Student: The target is a HEAT repeat domain-containing protein from a marine sediment metagenome: MAENKDVEGLIGVLIHNKNKHIVKRAIFALGEIKDKKAVEPLIEVGLKSGLITIRSAAIRALGDIGSNEAVKPLTMLMNDEKEKLNVREEISEVLGKIASEEVVTSLIAALG

The starting nanobody, numbered sequentially along its chain, is: EVQLVESGGGLVQAGGSLRLSCVASGITVRNAVMAWYRQPPGNERDWVATIVGSYRQYADSVKGRFTVSRDNAKNTLYLQMNSLEPEDTATYYCWDYKYDIWGQGTLVTVSS

Predicted starting complex, target first:
């Protein structure tokens, strides 16, 4: 796992960097690191971006992190008729991924 | 119309404390992505602190001394500055991510 400074640095890029290609790469890296610290920044900056490529990257990163915090914002975006169909379909896939991981986690906890 | 108005700056001795305020209108600070920046005399504007939901991040130079917070009832963002040093002398600016707007700034002078 990456150190806290790496995650905070990537969140700083997400919020403050004006180069959308660099922002997109930071989003992918945050998804790979899976630190829940990134969830609120990804929701408030990534999911609400005016750029479809950034929104899609954020949706994927939130799915990779798997935090339940993302379920409500993702569901709201999935149901937004103004959102592109392919993005809404991607959200449905990601919500399924989050739900499956929650079931596995609950089963592990019950067995312990 | 979105406006940010900073206040609370002034002259303070090294080691002292100040609390800066940023009163927002036209936006709700509760879920806003906001930051503090500062511009030392004759220098470029530097990032100080960021707030996103419960996430807070600080520049290395102020970490442990400065705290960003908000009062949703007063629609105000705060920067608590402790253990001030002469190098903290700057005009401090409040910034909103969504609208990319700045306040007028408030001057902080730290004397030795």
């Amino acid at each position: 796992m990456a150190e806290n400074k790496d995650v905070e640095g990537l969140i700083g890029v997400l919020i403050h960097n004006k180069n959308k290609h660099i922002v997109k790469r930071a989003i992918f890296a945050l998804g790979e690191i899976k630190d829940k610290k990134a969830v609120e920044p990804l929701i408030e900056v990534g999911l609400k971006s005016g750029l479809i490529t950034i929104r899609s990257a954020a949706i994927r990163a939130l799915g990779d992190i798997g935090s339940n915090e993302a379920v409500k914002p993702l569901t709201m975006l999935m149901n937004d008729e103004k959102e592109k169909l392919n993005v809404r379909e991607e959200i449905s896939e990601v919500l399924g991924k989050i739900a499956s991981e929650e079931v596995v986690t609950s089963l592990i906890a019950a067995l312990g | 119309e979105v406006q940010l108005v900073e206040s609370g700056g002034g002259l303070v001795q090294a080691g002292g404390s100040l609390r800066l305020s940023c009163v927002a209108s036209g936006i709700t600070v509760r879920n806003a992505v906001m930051a503090w920046y500062r511009q030392p005399p004759g220098n470029e504007r530097d990032w100080v602190a960021t707030i996103v939901g419960s996430y807070r991040q600080y520049a290395d130079s102020v970490k442990g001394r400065f705290t960003v917070s908000r009062d949703n009832a007063k629609n105000t963002l705060y920067l608590q500055m402790n253990s001030l040093e002469p190098e903290d002398t700057a005009t401090y600016y409040c910034w909103d991510y969504k609208y990319d707007i700045w306040g007028q700034g408030t001057l902080v002078t730290v004397s030795s």

Tutor: Every structure and binding outcome here is computed rather than measured, with each verdict resting on a predicted interface.

Student: Could Y97F boost binding to the target?

Tutor: No, it is predicted to reduce binding. In CDR3, either ring rests against target I15 and V45, and binder W47 even gains a hydrogen bond to target H16. The contacts don't explain the decline, so the starting sequence remains the baseline.

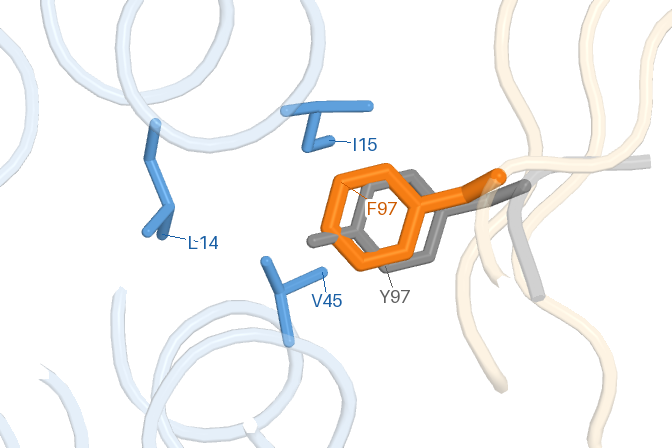
Y97F beside target I15 and V45, with the old side chain gray, the new one orange and target residues blue. Dashes in these pictures mark polar contacts in a single prediction; only those that persist from model to model count as bonds in the text.

Student: Would the Y55D variant lose its grip?

Tutor: Yes, its predicted grip loosens greatly, and no reliable binding arrangement emerges. Y55 in CDR2 lies against target I11, K37 and P41, with a backbone hydrogen bond to E40. Aspartate probably covers too little of that surface and brings negative charge near the acidic E40.

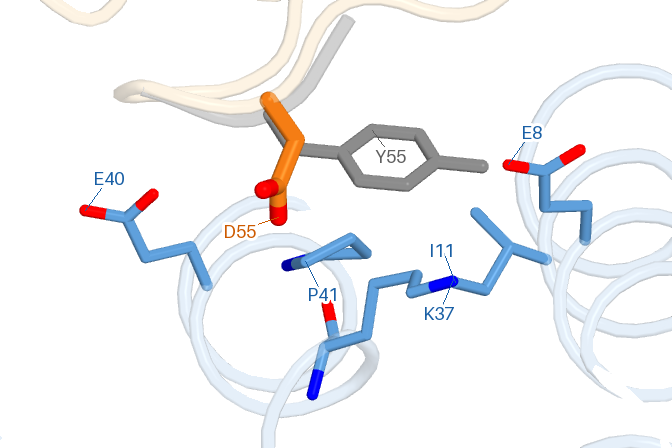
Y55D laid onto the earlier design's pose, near target I11, K37, E40 and P41.

Student: Does Q57T make the association less stable?

Tutor: Yes, less stable in the model. Q57 in CDR2 leans on target E8 and hydrogen-bonds to its backbone. Threonine only grazes E8, so although it is also polar, it seems too short for the job.

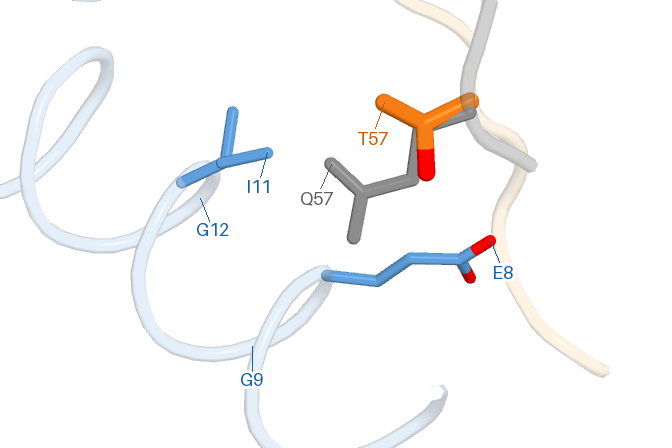
Q57T near target E8, G9, I11 and G12.

Student: Is complex formation favoured or disfavoured by W95T?

Tutor: Strongly disfavoured, according to the prediction, which finds no convincing complex. W95 in CDR3 spreads its rings over target I15 and H16. A small threonine presumably leaves much of that patch uncovered.

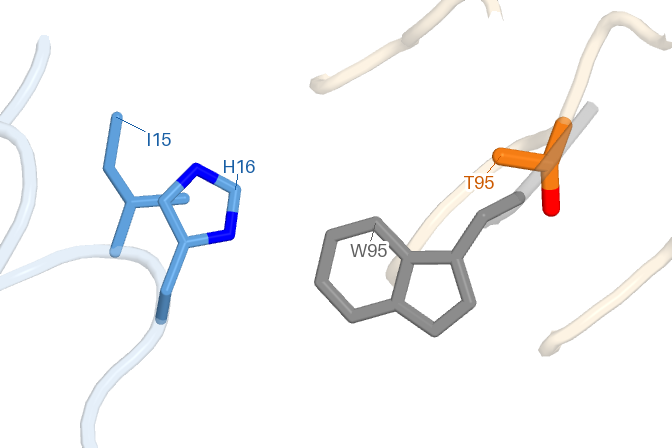
W95T beside target I15 and H16.

Student: Would Y97W disrupt binding?

Tutor: No, it enhances predicted binding. Tryptophan keeps tyrosine's contacts with target I15 and V45 and also reaches K48. The larger ring system probably buries more surface, a gain phenylalanine could not offer. This design becomes the baseline.

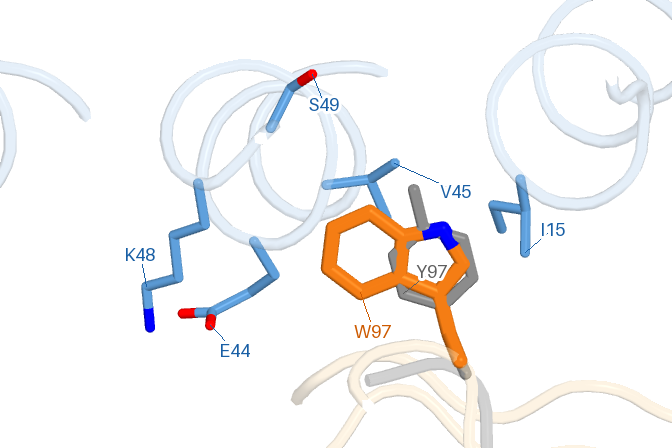
Y97W among target I15, V45, K48 and S49.

Student: Is the S54T variant a stronger or weaker binder than that baseline?

Tutor: Neither, it is predicted to be about on par. At this CDR2 position, both residues hydrogen-bond to target E40 through the backbone and the side chain. Threonine retains the hydroxyl, and its extra methyl seems to add little. The baseline keeps serine.

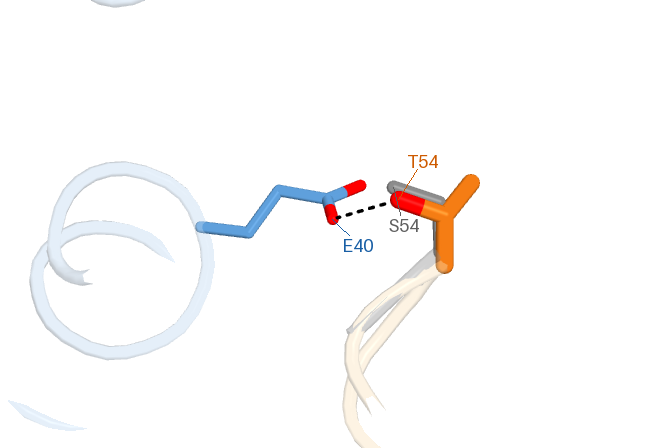
S54T beside target E40.

Student: Could A35S strengthen binding?

Tutor: No, the model expects weaker binding. Binder A35 in CDR1 only brushes target H16, and so does serine. The added hydroxyl gains no hydrogen bond to the target, but the contacts give no clear reason for the loss.

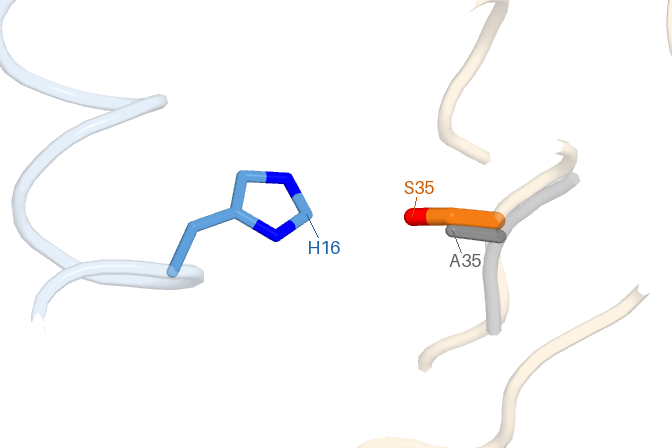
A35S near target H16.

Student: If the V52I variant were made, would its hold slip?

Tutor: Yes, its modelled hold is much looser. V52 in CDR2 sits against target E44, while isoleucine touches I15 and P41 as well. More contact need not mean a better fit, and the extra carbon may crowd a space that valine already fills.

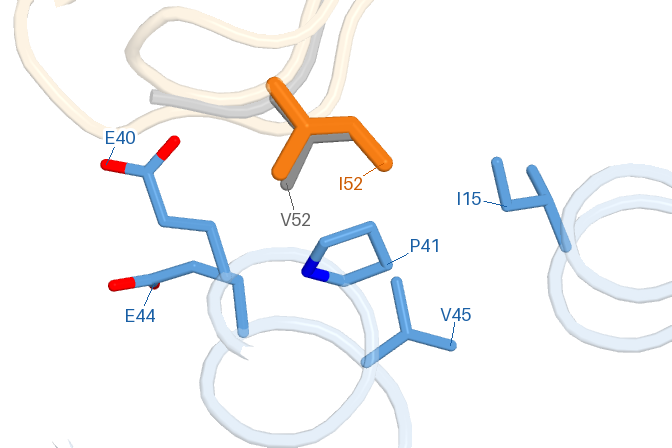
V52I among target I15, P41 and E44.

Student: Does G53Y destabilize the association?

Tutor: Yes, the computed association is less stable. G53 in CDR2 hardly meets target E40, whereas tyrosine settles against it. Elsewhere, a salt bridge between binder D60 and target K5 disappears. A bulky, neutral ring may be a poor partner for this acidic surface.

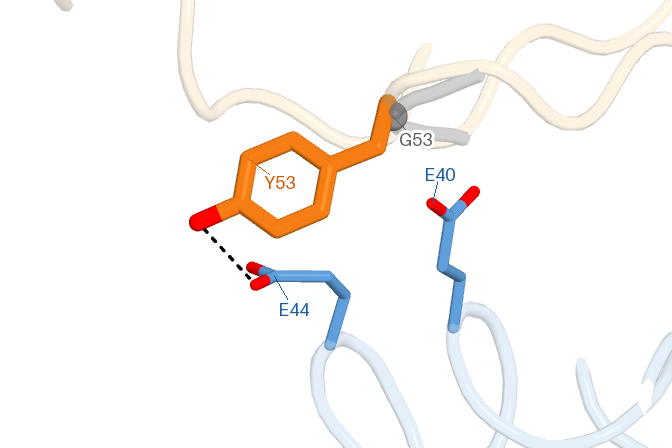
G53Y beside target E40 and E44.

Student: Does V52K favour or disfavour the complex?

Tutor: It heavily disfavours it in the prediction, leaving no dependable docking. Valine's neighbour, target E44, might seem a natural partner for lysine. Together with isoleucine, though, the result suggests that this spot has no room for anything larger.

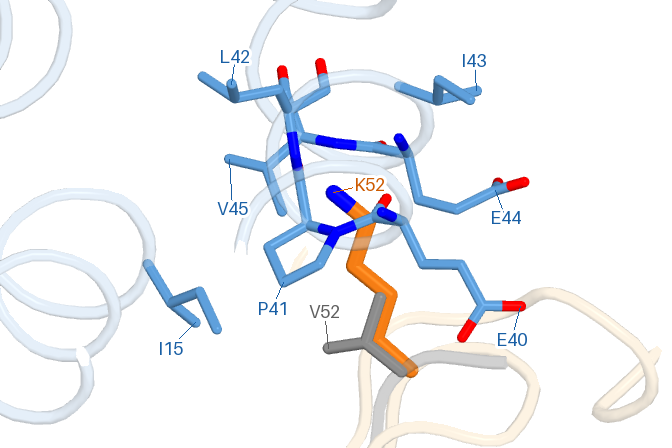
V52K laid onto the earlier design's pose, near target I15, P41, E44 and V45.

Student: Would D100S interfere with binding?

Tutor: Yes, predicted binding is severely disrupted. D100 in CDR3 forms a salt bridge with K18, on a target loop. Serine has no charge and scarcely reaches that lysine, which suggests the ion pair is an important anchor.

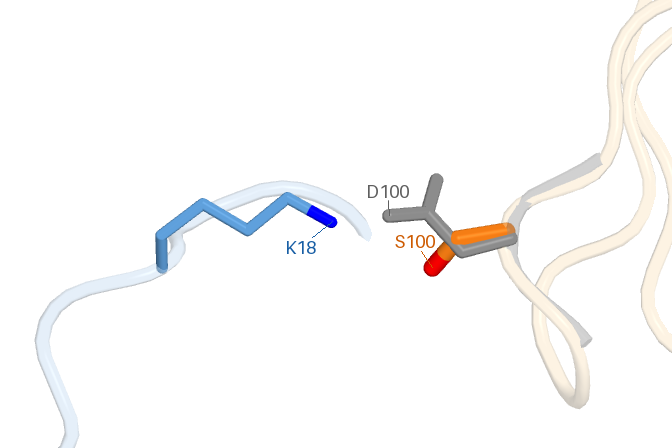
D100S beside target K18.

Student: Is the S54N variant stronger or weaker than the baseline?

Tutor: Weaker, by prediction. The backbone hydrogen bond to target E40 survives, but the side-chain one goes, as does the bridge from binder D60 to target K5. Asparagine can donate hydrogen bonds, but apparently not from where the serine or threonine hydroxyl sits.

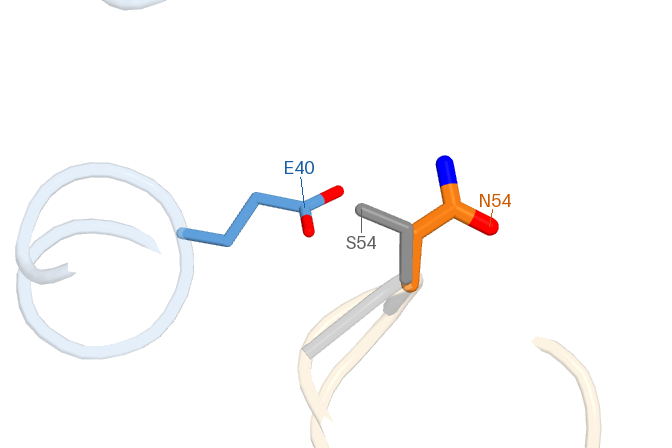
S54N beside target E40.

Student: Could Q57E improve binding?

Tutor: No, it is expected to reduce binding sharply. Glutamate still lies against target E8, but lacks the amide that donates a hydrogen bond to its backbone, and the two negative charges probably repel. Binder D60 again loses target K5. Glutamine's length alone seems insufficient.

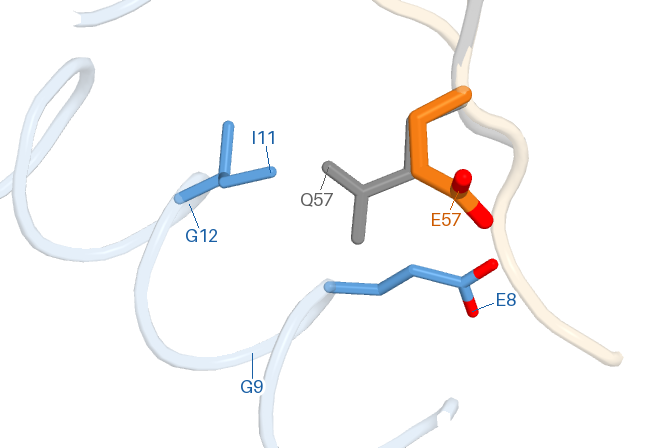
Q57E near target E8, G9, I11 and G12.

Student: Would the G53K variant lose its grip?

Tutor: No, its predicted grip tightens. Where glycine merely skimmed target E40, lysine lies along E44 and forms a salt bridge with it. A flexible, positive side chain seems to suit these glutamates better than tyrosine's ring. G53K joins Y97W in the baseline.

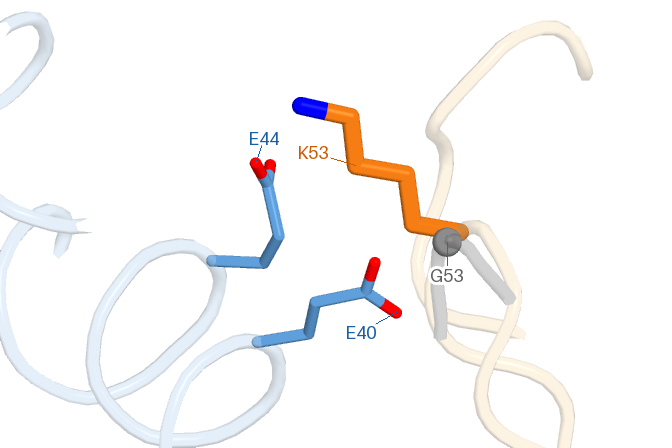
G53K beside target E40 and E44.

Student: Does V33N make the association less stable?

Tutor: Yes, far less stable in the model. V33 in CDR1 nestles against target E44 and V45, and asparagine trades that for a hydrogen bond to the E44 backbone. Binder V52 gains contact with target I15, while binder W95 loses it. The polar amide may unsettle the nearby nonpolar packing.

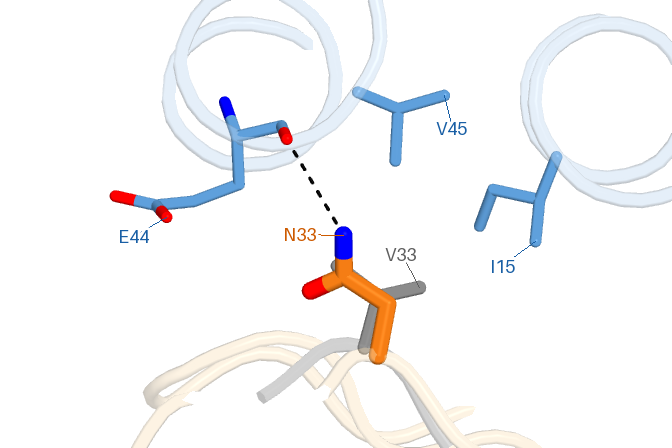
V33N near target I15, E44 and V45.

Student: With K53 now in place, is complex formation favoured or disfavoured by V52K?

Tutor: Strongly disfavoured in this prediction too. Valine's fit against target E44 again gives way to no credible arrangement. Lysine suits binder position 53 but not 52, so the available space probably matters as much as the nearby charge.

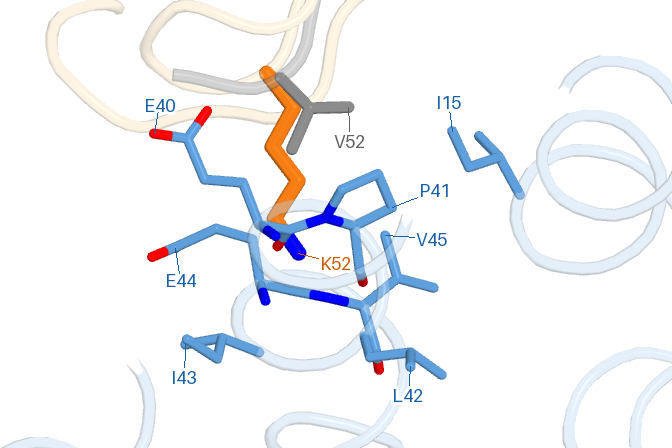
V52K laid onto the earlier design's pose, near target I15, E40, P41 and E44.

Student: Would S54I disrupt binding?

Tutor: Yes, modelled binding suffers badly. Isoleucine keeps only the backbone hydrogen bond to target E40, and a new contact between binder V52 and E40 does not compensate. Since threonine is branched too and is tolerated, the likelier problem is nonpolar bulk replacing a hydroxyl beside a charged group.

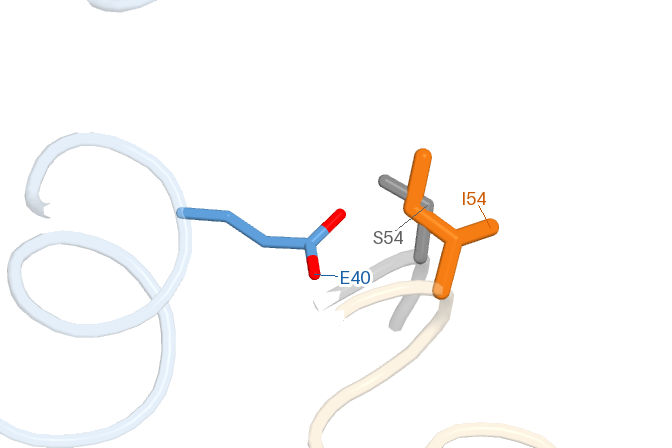
S54I beside target E40.

Student: Is the V33A variant a stronger or weaker binder than the baseline?

Tutor: Stronger, as predicted by the model. Alanine gives up valine's packing against target E44 and V45, just grazing the latter, while binder W97 gains contact with target S49. Binder K53 loses its packing and salt bridge with target E44, and binder K63 its bridge to target E8. These contacts don't readily explain the gain, though a smaller nonpolar residue may let the neighbours settle better. V33A is carried forward.

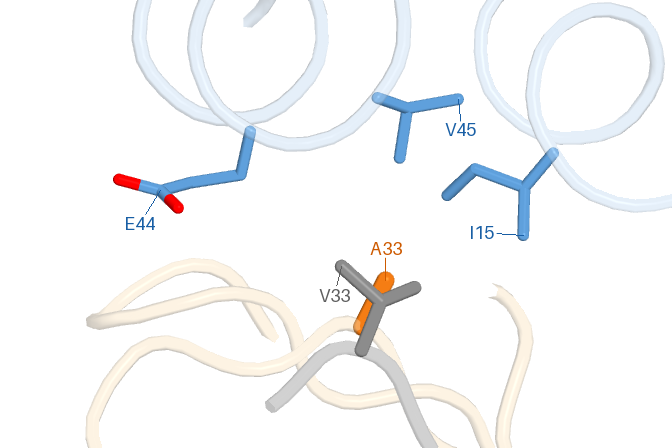
V33A near target I15, E44 and V45.

Student: Which design is best overall?

Tutor: The one combining V33A, G53K and Y97W, which has a confidently modelled interface and is predicted to bind far better than the start: EVQLVESGGGLVQAGGSLRLSCVASGITVRNAAMAWYRQPPGNERDWVATIVKSYRQYADSVKGRFTVSRDNAKNTLYLQMNSLEPEDTATYYCWDWKYDIWGQGTLVTVSS

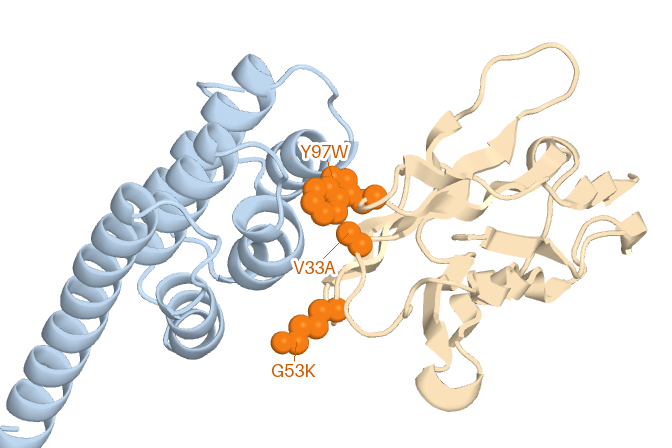
The final complex, with the target pale blue, the binder pale orange and the side chains that differ from the start as orange spheres.

Student: So what does this target want from a binder?

Tutor: The predictions favour large aromatics on its helical face: binder W95 over target I15 and H16, W97 over I15, V45, K48 and S49, and Y55 over I11, K37 and P41. Binder Y37 and T50 also hydrogen-bond to target H16, although neither is tested by substitution.

Around these, they favour precise polar partners in the binder: a serine or threonine hydroxyl at 54 for target E40, glutamine at 57 for the backbone of target E8, and aspartate at 100 for target K18. Lysine is preferred at 53, though it ends up resting against target E40, so its bridge to E44 does not appear essential. Small nonpolar residues suit the rest, with alanine at 33 and 35 and valine at 52.

They argue against shrinking the binder's aromatics, enlarging 52, adding polar groups at 33 or 35, removing the hydroxyl at 54 or the charge at 100, and placing acidic side chains at 55 or 57, next to the target's own glutamates.